The target was a CHCH-CHCH-like Cx9C domain-containing protein of the mitochondrial disulfide relay system, from the yeast Hanseniaspora; the chain used may be one domain of it. Proteins of this family are small and helical, and are typically braced by disulfide bonds.

Target sequence: MSQQYSNDQDNFLNDLISNEILKNCSKENMALQQCVSINQLYKTGNNGKCVDEHIKYNDCVKNIKSIQGIMNNCKNLLQNYQSCIMTKQQEYFNETDEKEKKQKQLDASKVCFKELNELRECSIKQLK

The binder was a nanobody, a single antibody domain that reaches its target mainly through three loops, CDR1, CDR2 and CDR3. Residues are numbered sequentially along each chain, not by an antibody scheme.

Starting nanobody: EVQLVESGGGLVQAGGSLRLSCVASGIDLFYSRIAWYRQPPGNERDWVATIKGTKASYADSVKGRFTVSRDNAKNTLYLQMNSLEPEDTATYYCWDERFLIWGQGTLVTVSS

Predicted starting complex, target first:
Amino acid sequence: MSQQYSNDQDNFLNDLISNEILKNCSKENMALQQCVSINQLYKTGNNGKCVDEHIKYNDCVKNIKSIQGIMNNCKNLLQNYQSCIMTKQQEYFNETDEKEKKQKQLDASKVCFKELNELRECSIKQLK
Amino acid sequence: EVQLVESGGGLVQAGGSLRLSCVASGIDLFYSRIAWYRQPPGNERDWVATIKGTKASYADSVKGRFTVSRDNAKNTLYLQMNSLEPEDTATYYCWDERFLIWGQGTLVTVSS
């Protein structure tokens, strides 16, 4: 199967975290989403509404054992990945030639592949 | 609790540059999807840029002039704004797409 490649691996932790939140905090997430929509916070900014919904959602997410496991047991692998990404972002930030900037952005999605895979393997173990 | 705080706004002449910061507390920005928005006076908030993983995306109106980056050790997102124009005058906000919360905003005024 020909694949749409490169960005899927950058999204791994975001997708994993989103899935764990849906599994463990779907009611809190839904309540927050509904409150934010009804009160139009996307448009008005924070207007003092939905404070309780934010608190309940944040408390629920903080207590998800799989996410805690990743932060506690995969710490060094997370640091390795974050360091690799930060280095590549700094190279991109410092580039002033638009053609070179586009090329560096494409190359960055490949360079931290090893670090991401190691973090992925550790993170998957925390789901069990 | 989740909190985002923007800073770095101010008055700058057209053609100038500013760098904005968005500092997060209560969450790790690595696990979040954070975007920059701006709200010109009397208008609605417009999307400016998003960073996710190693990839940045930009609104057409700012491409080539603005650059997002982050420093995970400081839990901070940056917006570098170059070649500023008067239409860039706005309050700039960071927005957390996962926790659905805005920062308080930082005002940028670009004079002719």

The site lay mostly on target helices. One part was oily, with Leu13, Ile17, Ile67, Met71 and Leu78. Polar groups sat close by, among them Asp10, Asn14 and Ser18. A second oily patch included Leu32 and Val36, with Tyr42, His54 and Tyr57 nearby. In the starting model, CDR1 lay on the first oily part, CDR2 sat near Asp10, and CDR3 ran from Asn14 across to the second patch.

Everything here, structures and outcomes alike, came from a structure prediction model; no binding was measured in the lab.

### Mutant 1: Y31I

The replacement was in CDR1. The binder's Tyr31 packed against target residues Ile17 and Met71, so an aromatic ring with a polar hydroxyl gave way to a smaller, purely oily side chain.

This mutant was predicted to bind more tightly than the start, and Y31I was carried forward. Ile31 kept both contacts and added target Ile67. The likely reason is that a fully oily side chain suited these oily neighbours better than tyrosine did.

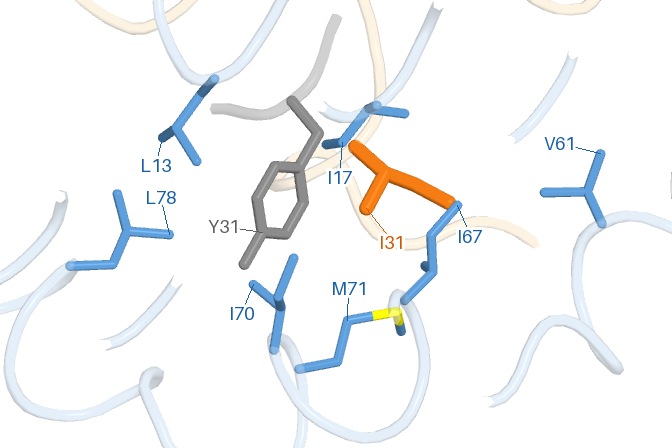
Close-up of Y31I, with target residues including Ile17, Ile67 and Met71 in blue, the old side chain in gray and the new one in orange. The close-ups each come from a single predicted structure, whose polar contacts are dashed; the text counts only contacts that most of the models share.

### Mutant 2: R98S and I101H

Both replacements were in CDR3. The side chain of the binder's Arg98 hydrogen-bonded to target Asn14, including its backbone, and to Ser18, and it packed on Ile17 and Ile21. Its own backbone hydrogen-bonded to Tyr57. The binder's Ile101 made only slight contact with Asn46 and His54.

The pair was predicted to be strongly deleterious, so neither change was kept. The model no longer placed the binder reliably, which leaves no new contacts to compare. Serine is probably too short to replace arginine's several contacts, but the two effects can't be separated here.

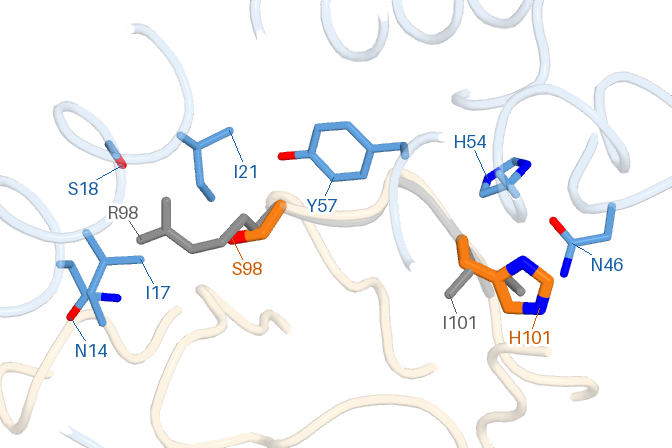
Close-up of R98S and I101H, with target residues including Asn14, Ser18, His54 and Tyr57.

### Mutant 3: R98E

Here Arg98 was replaced alone, by a side chain of opposite charge. The arginine still had the Asn14, Ser18, Ile17, Ile21 and Tyr57 contacts described above.

Affinity was expected to fall sharply, and the best design so far stayed in place. Glu98 packed on target Ile21 and hydrogen-bonded to Tyr57, but the contacts with Asn14, Ser18 and Ile17 were gone. Elsewhere, the binder's Thr54 lost its side-chain hydrogen bond to Asp10. It seems that the shorter, negatively charged glutamate could not stand in for arginine.

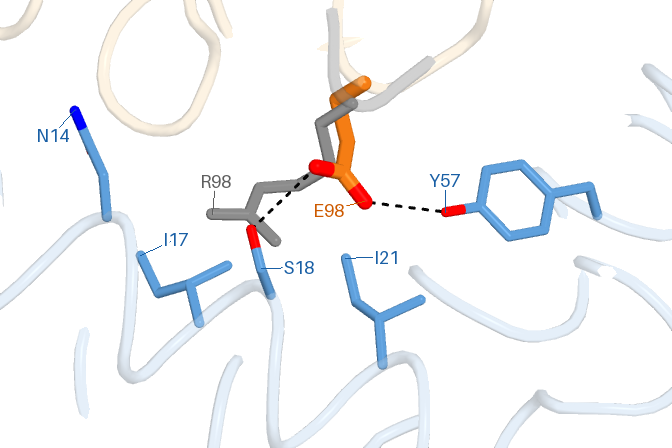
Close-up of R98E, with target residues Asn14, Ile17, Ser18, Ile21 and Tyr57.

### Mutant 4: I31N

This replacement returned to CDR1, where the binder's Ile31 now packed on target Ile17, Ile67 and Met71. Asparagine put a polar amide in its place.

The model predicted much weaker binding, and Ile31 was retained. No dependable placement of the binder came out, so there were no contacts to read. The probable cause is polarity: an amide gains little from oily neighbours and gives up its contact with water to sit among them.

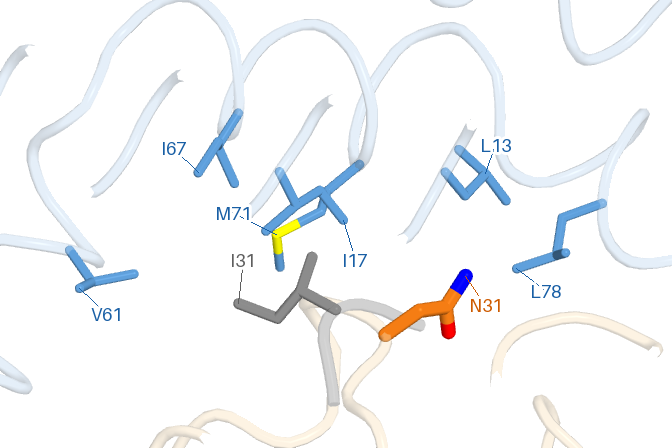
Close-up of I31N laid onto the earlier design's pose, with target residues including Ile17, Ile67 and Met71.

### Mutant 5: T54S

The binder's Thr54, in CDR2, hydrogen-bonded to target Asp10 through both its backbone and its side chain, and packed on Tyr81 and Ile85. Serine keeps the hydroxyl but lacks the methyl group.

The replacement was predicted to be neutral, and it was not carried forward. Ser54 kept both hydrogen bonds to Asp10 and lost the packing on Tyr81 and Ile85, while the binder's Phe30 picked up contact with Lys75. The retained hydroxyl may explain why so little changed.

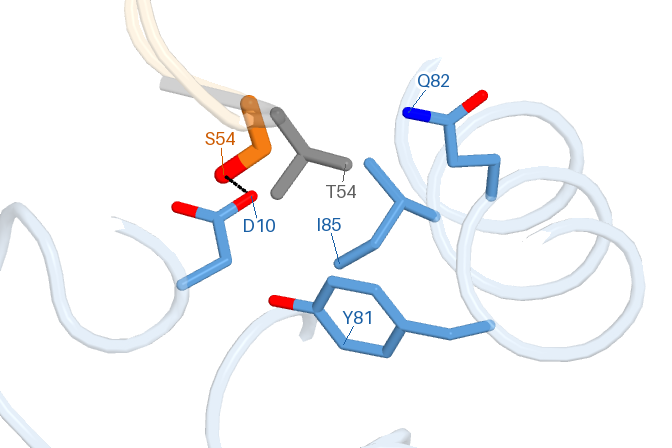
Close-up of T54S, with target residues Asp10, Tyr81, Gln82 and Ile85.

### Mutant 6: R98I

Arg98 was replaced again, this time by an oily, uncharged side chain. At stake were the same hydrogen bonds to target Asn14 and Ser18 and the packing on Ile17 and Ile21.

Weaker binding was predicted, and Arg98 stayed. Of the original contacts, Ile98 kept only the backbone hydrogen bond to Tyr57; Thr54 also lost its packing on Tyr81. A likely reason is that isoleucine can't form side-chain hydrogen bonds to the polar groups arginine had reached.

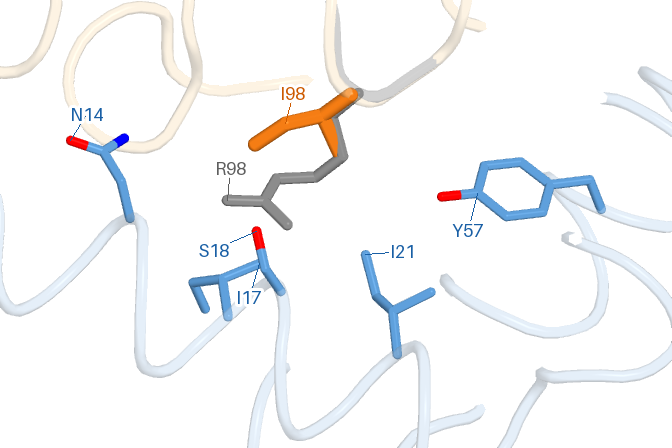
Close-up of R98I, with target residues Asn14, Ile17, Ser18, Ile21 and Tyr57.

### Mutant 7: T54N and W95L

This mutant joined a CDR2 replacement to one in CDR3. Thr54 had its two hydrogen bonds to target Asp10 and its packing on Tyr81 and Ile85, while the binder's Trp95 packed on Tyr42.

Together the replacements were expected to reduce affinity greatly, and both were dropped. The binder shifted on the target. Asn54 was left with only a slight touch on Asp10, whereas Leu95 still packed on Tyr42. The binder's Arg45, Leu100 and Ile101 gained packing on Gly45, Tyr42 and His54 respectively, but Leu100 lost Gln33 and Trp102 lost its backbone hydrogen bond to Asn46. The weakened contact at position 54 may have contributed, though the pair does not show which replacement did the harm.

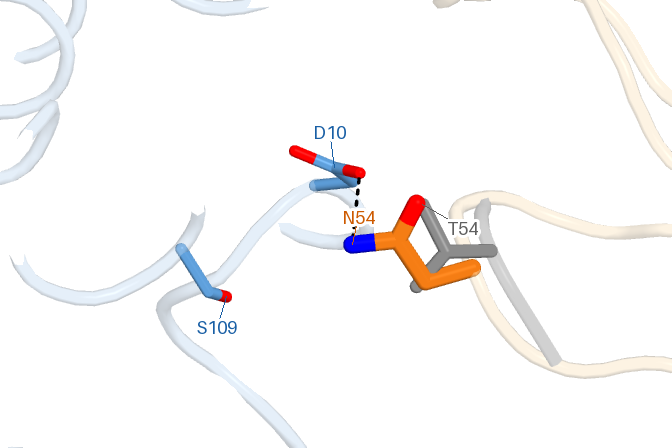
Close-up of T54N, with the old binder laid onto the new pose and target residues Asp10 and Ser109.

### Mutant 8: R98L

Leucine, another oily side chain, took the place of Arg98 and its contacts with target Asn14, Ser18, Ile17 and Ile21.

This too was predicted to be deleterious, so the best design so far was unchanged. Leu98 kept just the backbone hydrogen bond to Tyr57, as isoleucine had. The same inference fits: an oily side chain offers no hydrogen bonds to Asn14 and Ser18.

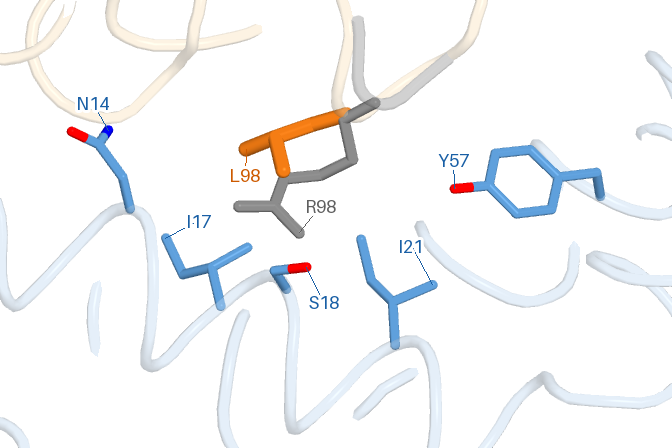
Close-up of R98L, with target residues Asn14, Ile17, Ser18, Ile21 and Tyr57.

### Mutant 9: I31A and T54E

In CDR1, Ile31 packed on target Ile17, Ile67 and Met71. In CDR2, Thr54 hydrogen-bonded to Asp10 and packed on Tyr81 and Ile85. Alanine shortened the first side chain, and glutamate brought a negative charge to the second.

A large loss of affinity was predicted, and neither replacement was adopted. With no reliable placement, contacts could not be compared. Glutamate facing the like-charged Asp10 is one plausible problem and alanine's smaller oily surface another, but their shares are unknown.

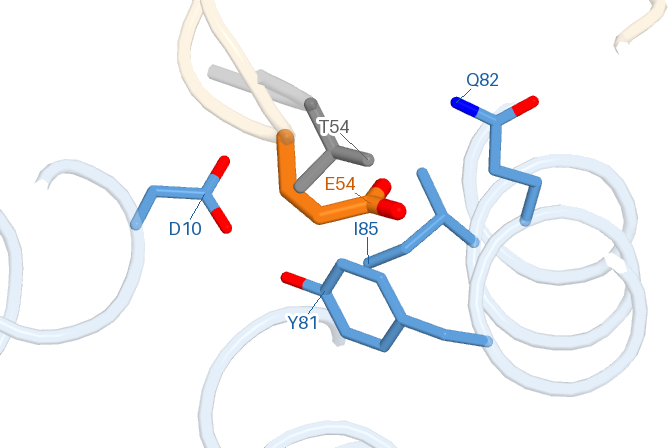
Close-up of T54E laid onto the earlier design's pose, with target residues Asp10, Tyr81, Gln82 and Ile85.

### Mutant 10: L100N

The binder's Leu100, in CDR3, packed on target Leu32, Gln33 and Val36, and its backbone hydrogen-bonded to His54. Asparagine is similar in size but polar.

The mutant was predicted to bind far more weakly, and Leu100 was kept. Again the model gave no trustworthy placement. The likely reason is that a polar amide suited the oily surface of Leu32 and Val36 poorly.

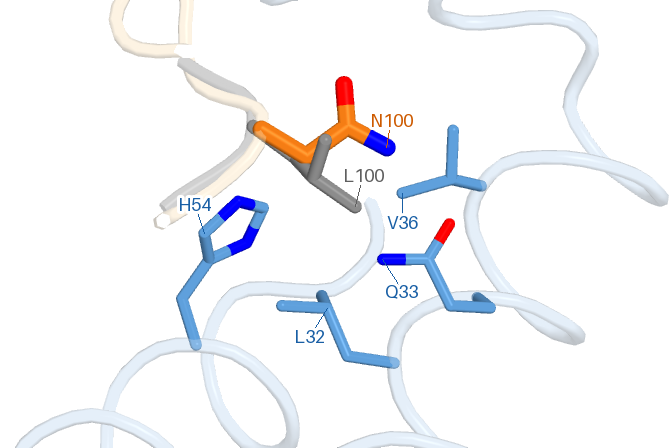
Close-up of L100N, with target residues Leu32, Gln33, Val36 and His54.

### Mutant 11: R33L

The binder's Arg33, in CDR1, made only slight contact with target Asn14. Leucine removed its positive charge.

No real change in affinity was expected, and the arginine remained. Leu33 touched Asn14 just as lightly, and the binder's Trp47 gained packing on Met1. With so little contact before or after, a small effect is unsurprising.

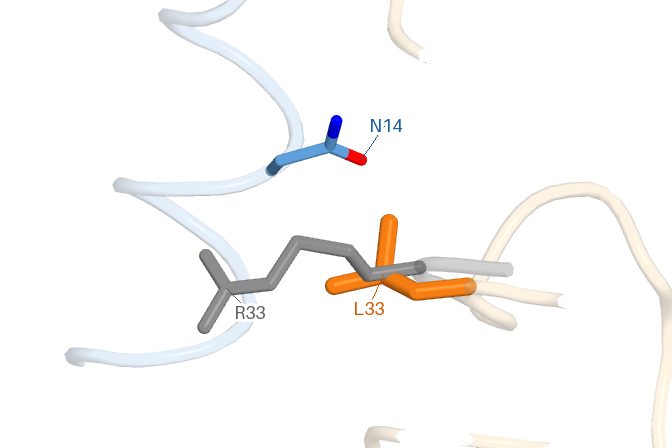
Close-up of R33L, with target residue Asn14.

### Mutant 12: T54A and F99E

Alanine replaced Thr54, which had its hydrogen bonds to target Asp10 and its packing on Tyr81 and Ile85. Glutamate replaced the binder's Phe99, in CDR3, which packed on Tyr57 and Val61 and hydrogen-bonded to His54 through its backbone.

The combination was predicted to be deleterious and was not kept. Ala54 held its packing but lost both hydrogen bonds. Glu99 kept the backbone bond to His54 and the packing on Tyr57, gained a hydrogen bond to Asn58 and lost Val61. Phe30 also lost Leu13, and Arg98 lost Ile21 and its bond to Tyr57. Lost hydrogen bonding at 54 and lost oily contact at 99 could both matter; this mutant can't divide the blame.

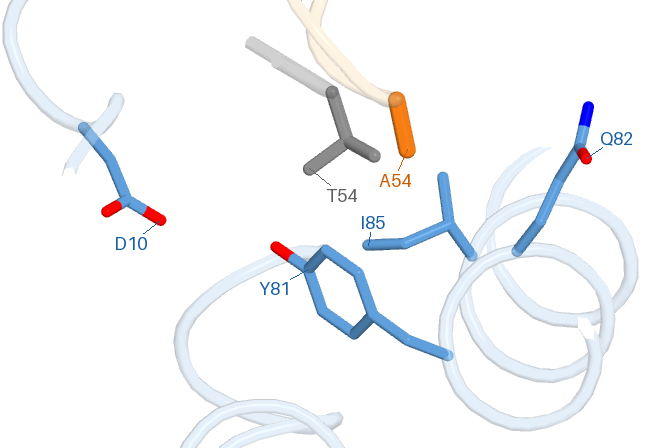
Close-up of T54A, with target residues Asp10, Tyr81, Gln82 and Ile85.

### Mutant 13: F30Y

The binder's Phe30, in CDR1, packed on target Leu13, Ile70 and Leu78. Tyrosine kept the aromatic ring and added a hydroxyl.

Binding was predicted to be much weaker, and Phe30 stayed. The binder settled in a different place, with Tyr30 against Gln105. The added polar group may have been unwelcome among oily residues, but the contacts don't explain why so small a change had so large an effect.

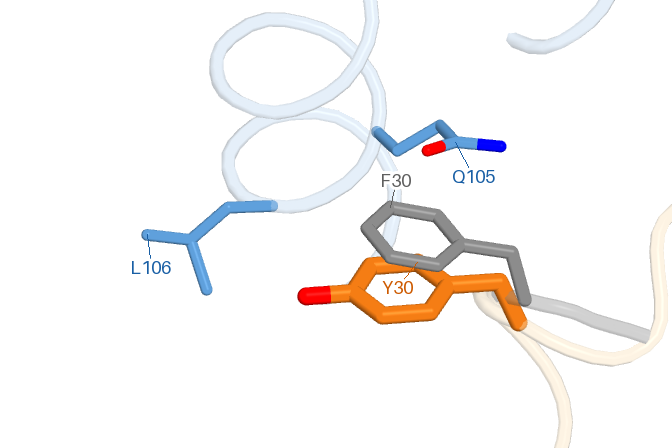
Close-up of F30Y, with the old binder laid onto the new pose and target residues Gln105 and Leu106.

### Mutant 14: K52A

The binder's Lys52, in CDR2, only grazed target Asp10 and Asn11. Alanine took away both its length and its charge.

The replacement was predicted to be beneficial, and K52A joined Y31I in the best design so far. The binder shifted, and Ala52 packed on Asn14. Phe30 gained Cys74 and Lys75, and Thr54 gained Leu116 but lost its side-chain hydrogen bond to Asp10. Perhaps the smaller side chain allowed a closer fit.

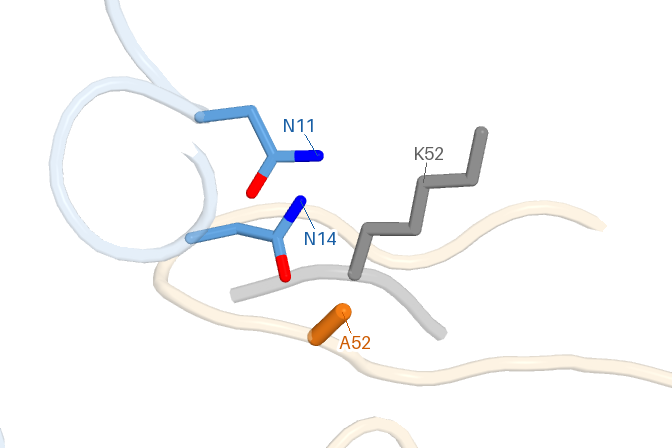
Close-up of K52A, with target residues Asn11 and Asn14.

### Mutant 15: T54S and K55S

In the shifted placement, Thr54 packed on target Tyr81 and Leu116, and the neighbouring Lys55 packed on Asn11. Serine replaced both.

The pair was expected to reduce affinity and was set aside. The binder moved again: Ser54 packed on Tyr81 and Gln82, and Ser55 on Asp10. Phe30 lost Cys74, and Arg33 lost both its packing on Asn14 and the hydrogen bond it now made there. Both serines are smaller than what they replaced, which may have loosened the fit, but their effects were not separated.

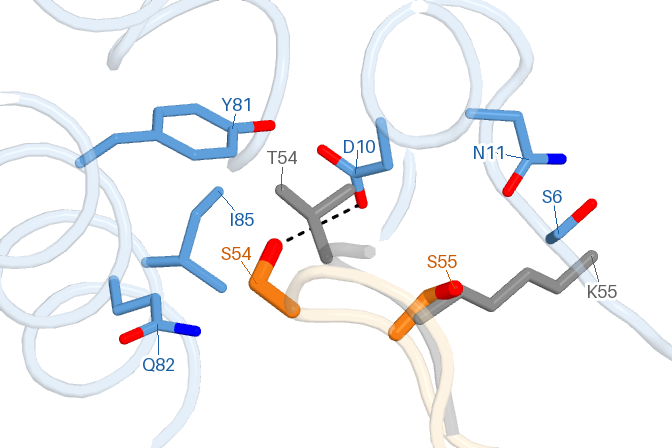
Close-up of T54S and K55S, with the old binder laid onto the new pose and target residues including Asp10, Asn11 and Tyr81.

### Mutant 16: T54S

This time T54S was made alone on the design carrying K52A, where Thr54 packed on target Tyr81 and Leu116.

It was predicted to bind more weakly, and Thr54 was retained. Ser54 hydrogen-bonded to Asp10, packed on Ile85 and made a backbone hydrogen bond to Gln89. Meanwhile Phe30 lost Ile70 and Cys74, and Arg33 lost its hydrogen bond to Asn14. The same replacement had been neutral before the shift; threonine's extra methyl group probably mattered more once it packed on Leu116.

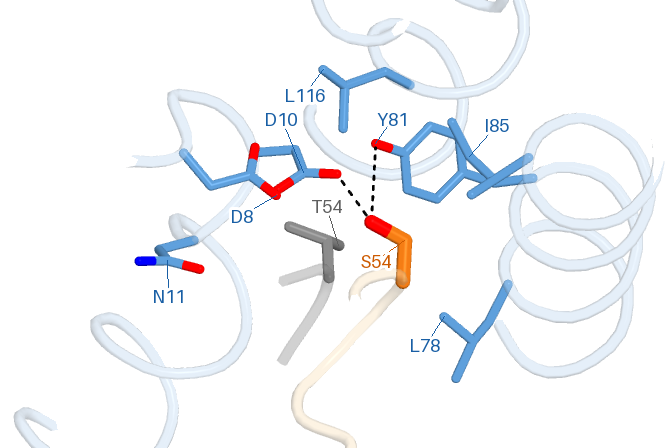
Close-up of T54S, with target residues including Asp10, Tyr81, Ile85 and Leu116.

### Mutant 17: R98Q

Glutamine, polar but shorter and uncharged, replaced Arg98, which still held target Asn14, Ser18, Ile17, Ile21 and Tyr57.

The prediction was strongly deleterious, and the arginine stayed. Gln98 packed only on Ile21. Arg33 lost its hydrogen bond and packing on Asn14, and Ala52 lost Asn14 too. Polarity alone was evidently not enough in the model; arginine's length and charge probably both counted.

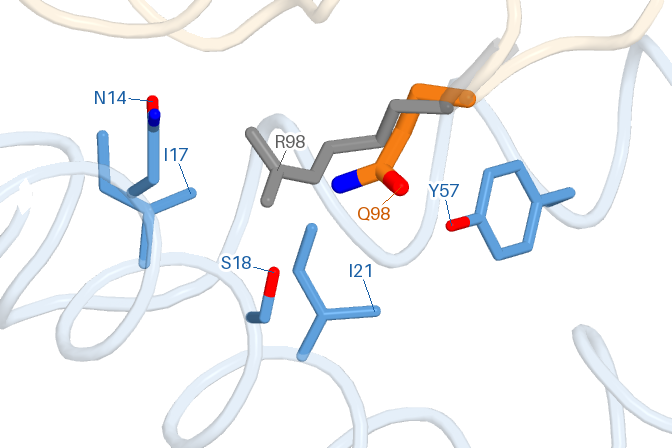
Close-up of R98Q, with target residues Asn14, Ile17, Ser18, Ile21 and Tyr57.

### Mutant 18: F30M and A56M

Phe30 now packed on target Leu13, Ile70, Met71, Cys74, Lys75 and Leu78. The binder's Ala56, in CDR2, had no steady contact with the target. Methionine replaced both.

Together they were predicted to enhance affinity, and both were carried forward. Met30 kept every contact except Leu13, and Met56 lightly touched Ile85 and Gln89. Methionine's flexible, oily side chain may suit this surface, but the credit can't be assigned to either replacement.

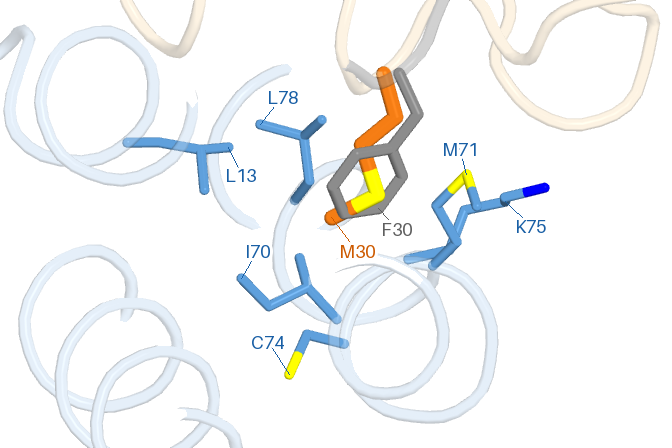
Close-up of F30M, with target residues Leu13, Ile70, Met71, Cys74, Lys75 and Leu78.

### Mutant 19: G53D

The binder's Gly53, in CDR2, lightly touched target Asn11, Leu13, Asn14 and Leu78. Aspartate added a negatively charged side chain.

The mutant was predicted to be deleterious, so glycine stayed. Yet Asp53 gained contacts: it packed on Asp10, Asn11 and Leu13, its side chain hydrogen-bonded to the backbone of Phe12, Leu13 and Asn14, and its backbone bonded to Gln82. Against that, Thr54 lost its backbone bond to Asn11, Lys55 its packing there, and Arg70 its backbone bond to Gln82. Contact counting would not have foreseen this result; the like charge of Asp10 is one possible reason.

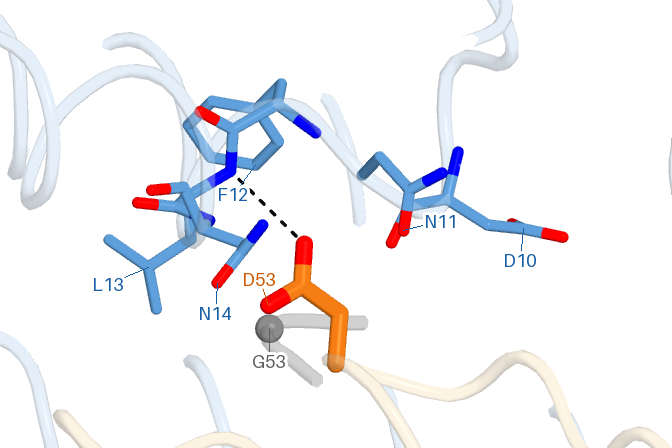
Close-up of G53D, with target residues Asp10, Asn11, Phe12, Leu13 and Asn14.

### The best design and what the target wants

The best design overall carried Y31I, K52A, F30M and A56M, and was predicted to bind far more tightly than the start.

Final nanobody: EVQLVESGGGLVQAGGSLRLSCVASGIDLMISRIAWYRQPPGNERDWVATIAGTKMSYADSVKGRFTVSRDNAKNTLYLQMNSLEPEDTATYYCWDERFLIWGQGTLVTVSS

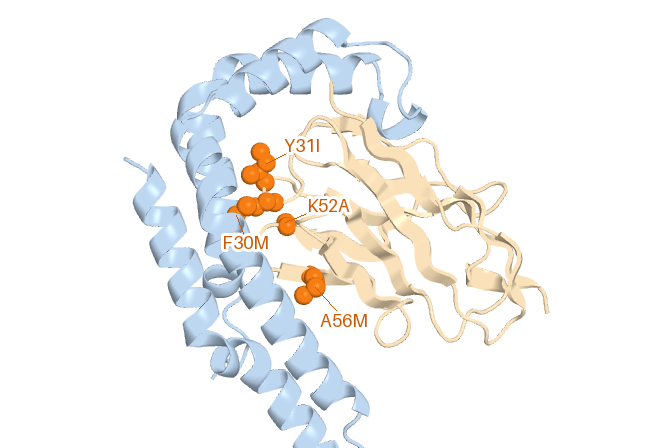
The whole final complex, with the target in pale blue, the binder in pale orange and the side chains that differ from the start as orange spheres.

The predictions favored a binder that matched each part of this site in kind. Position 98 gave the most consistent lesson: keep arginine, which reached Asn14 and Ser18 while packing on Ile17 and Ile21. Glutamate, glutamine, isoleucine and leucine each lowered predicted affinity alone, as did serine within a pair.

Positions 31 and 100 called for oily side chains. Isoleucine at 31 improved on tyrosine, and asparagine was strongly unfavorable at either position. At 30, an oily side chain also seemed best: phenylalanine worked, tyrosine did not, and methionine was part of a successful pair.

In CDR2, small was better than long at 52, and glycine was better than aspartate at 53. Threonine was the safest choice at 54, though serine matched it before the binder shifted. The evidence at 55, 56, 95, 99 and 101 came only from pairs, so it remains tentative. Arg33 was dispensable early on, but it was not tested again after it began bonding to Asn14.

The main things to avoid were polar groups against the oily patches, the loss of Arg98, and, more tentatively, negative charge near Asp10.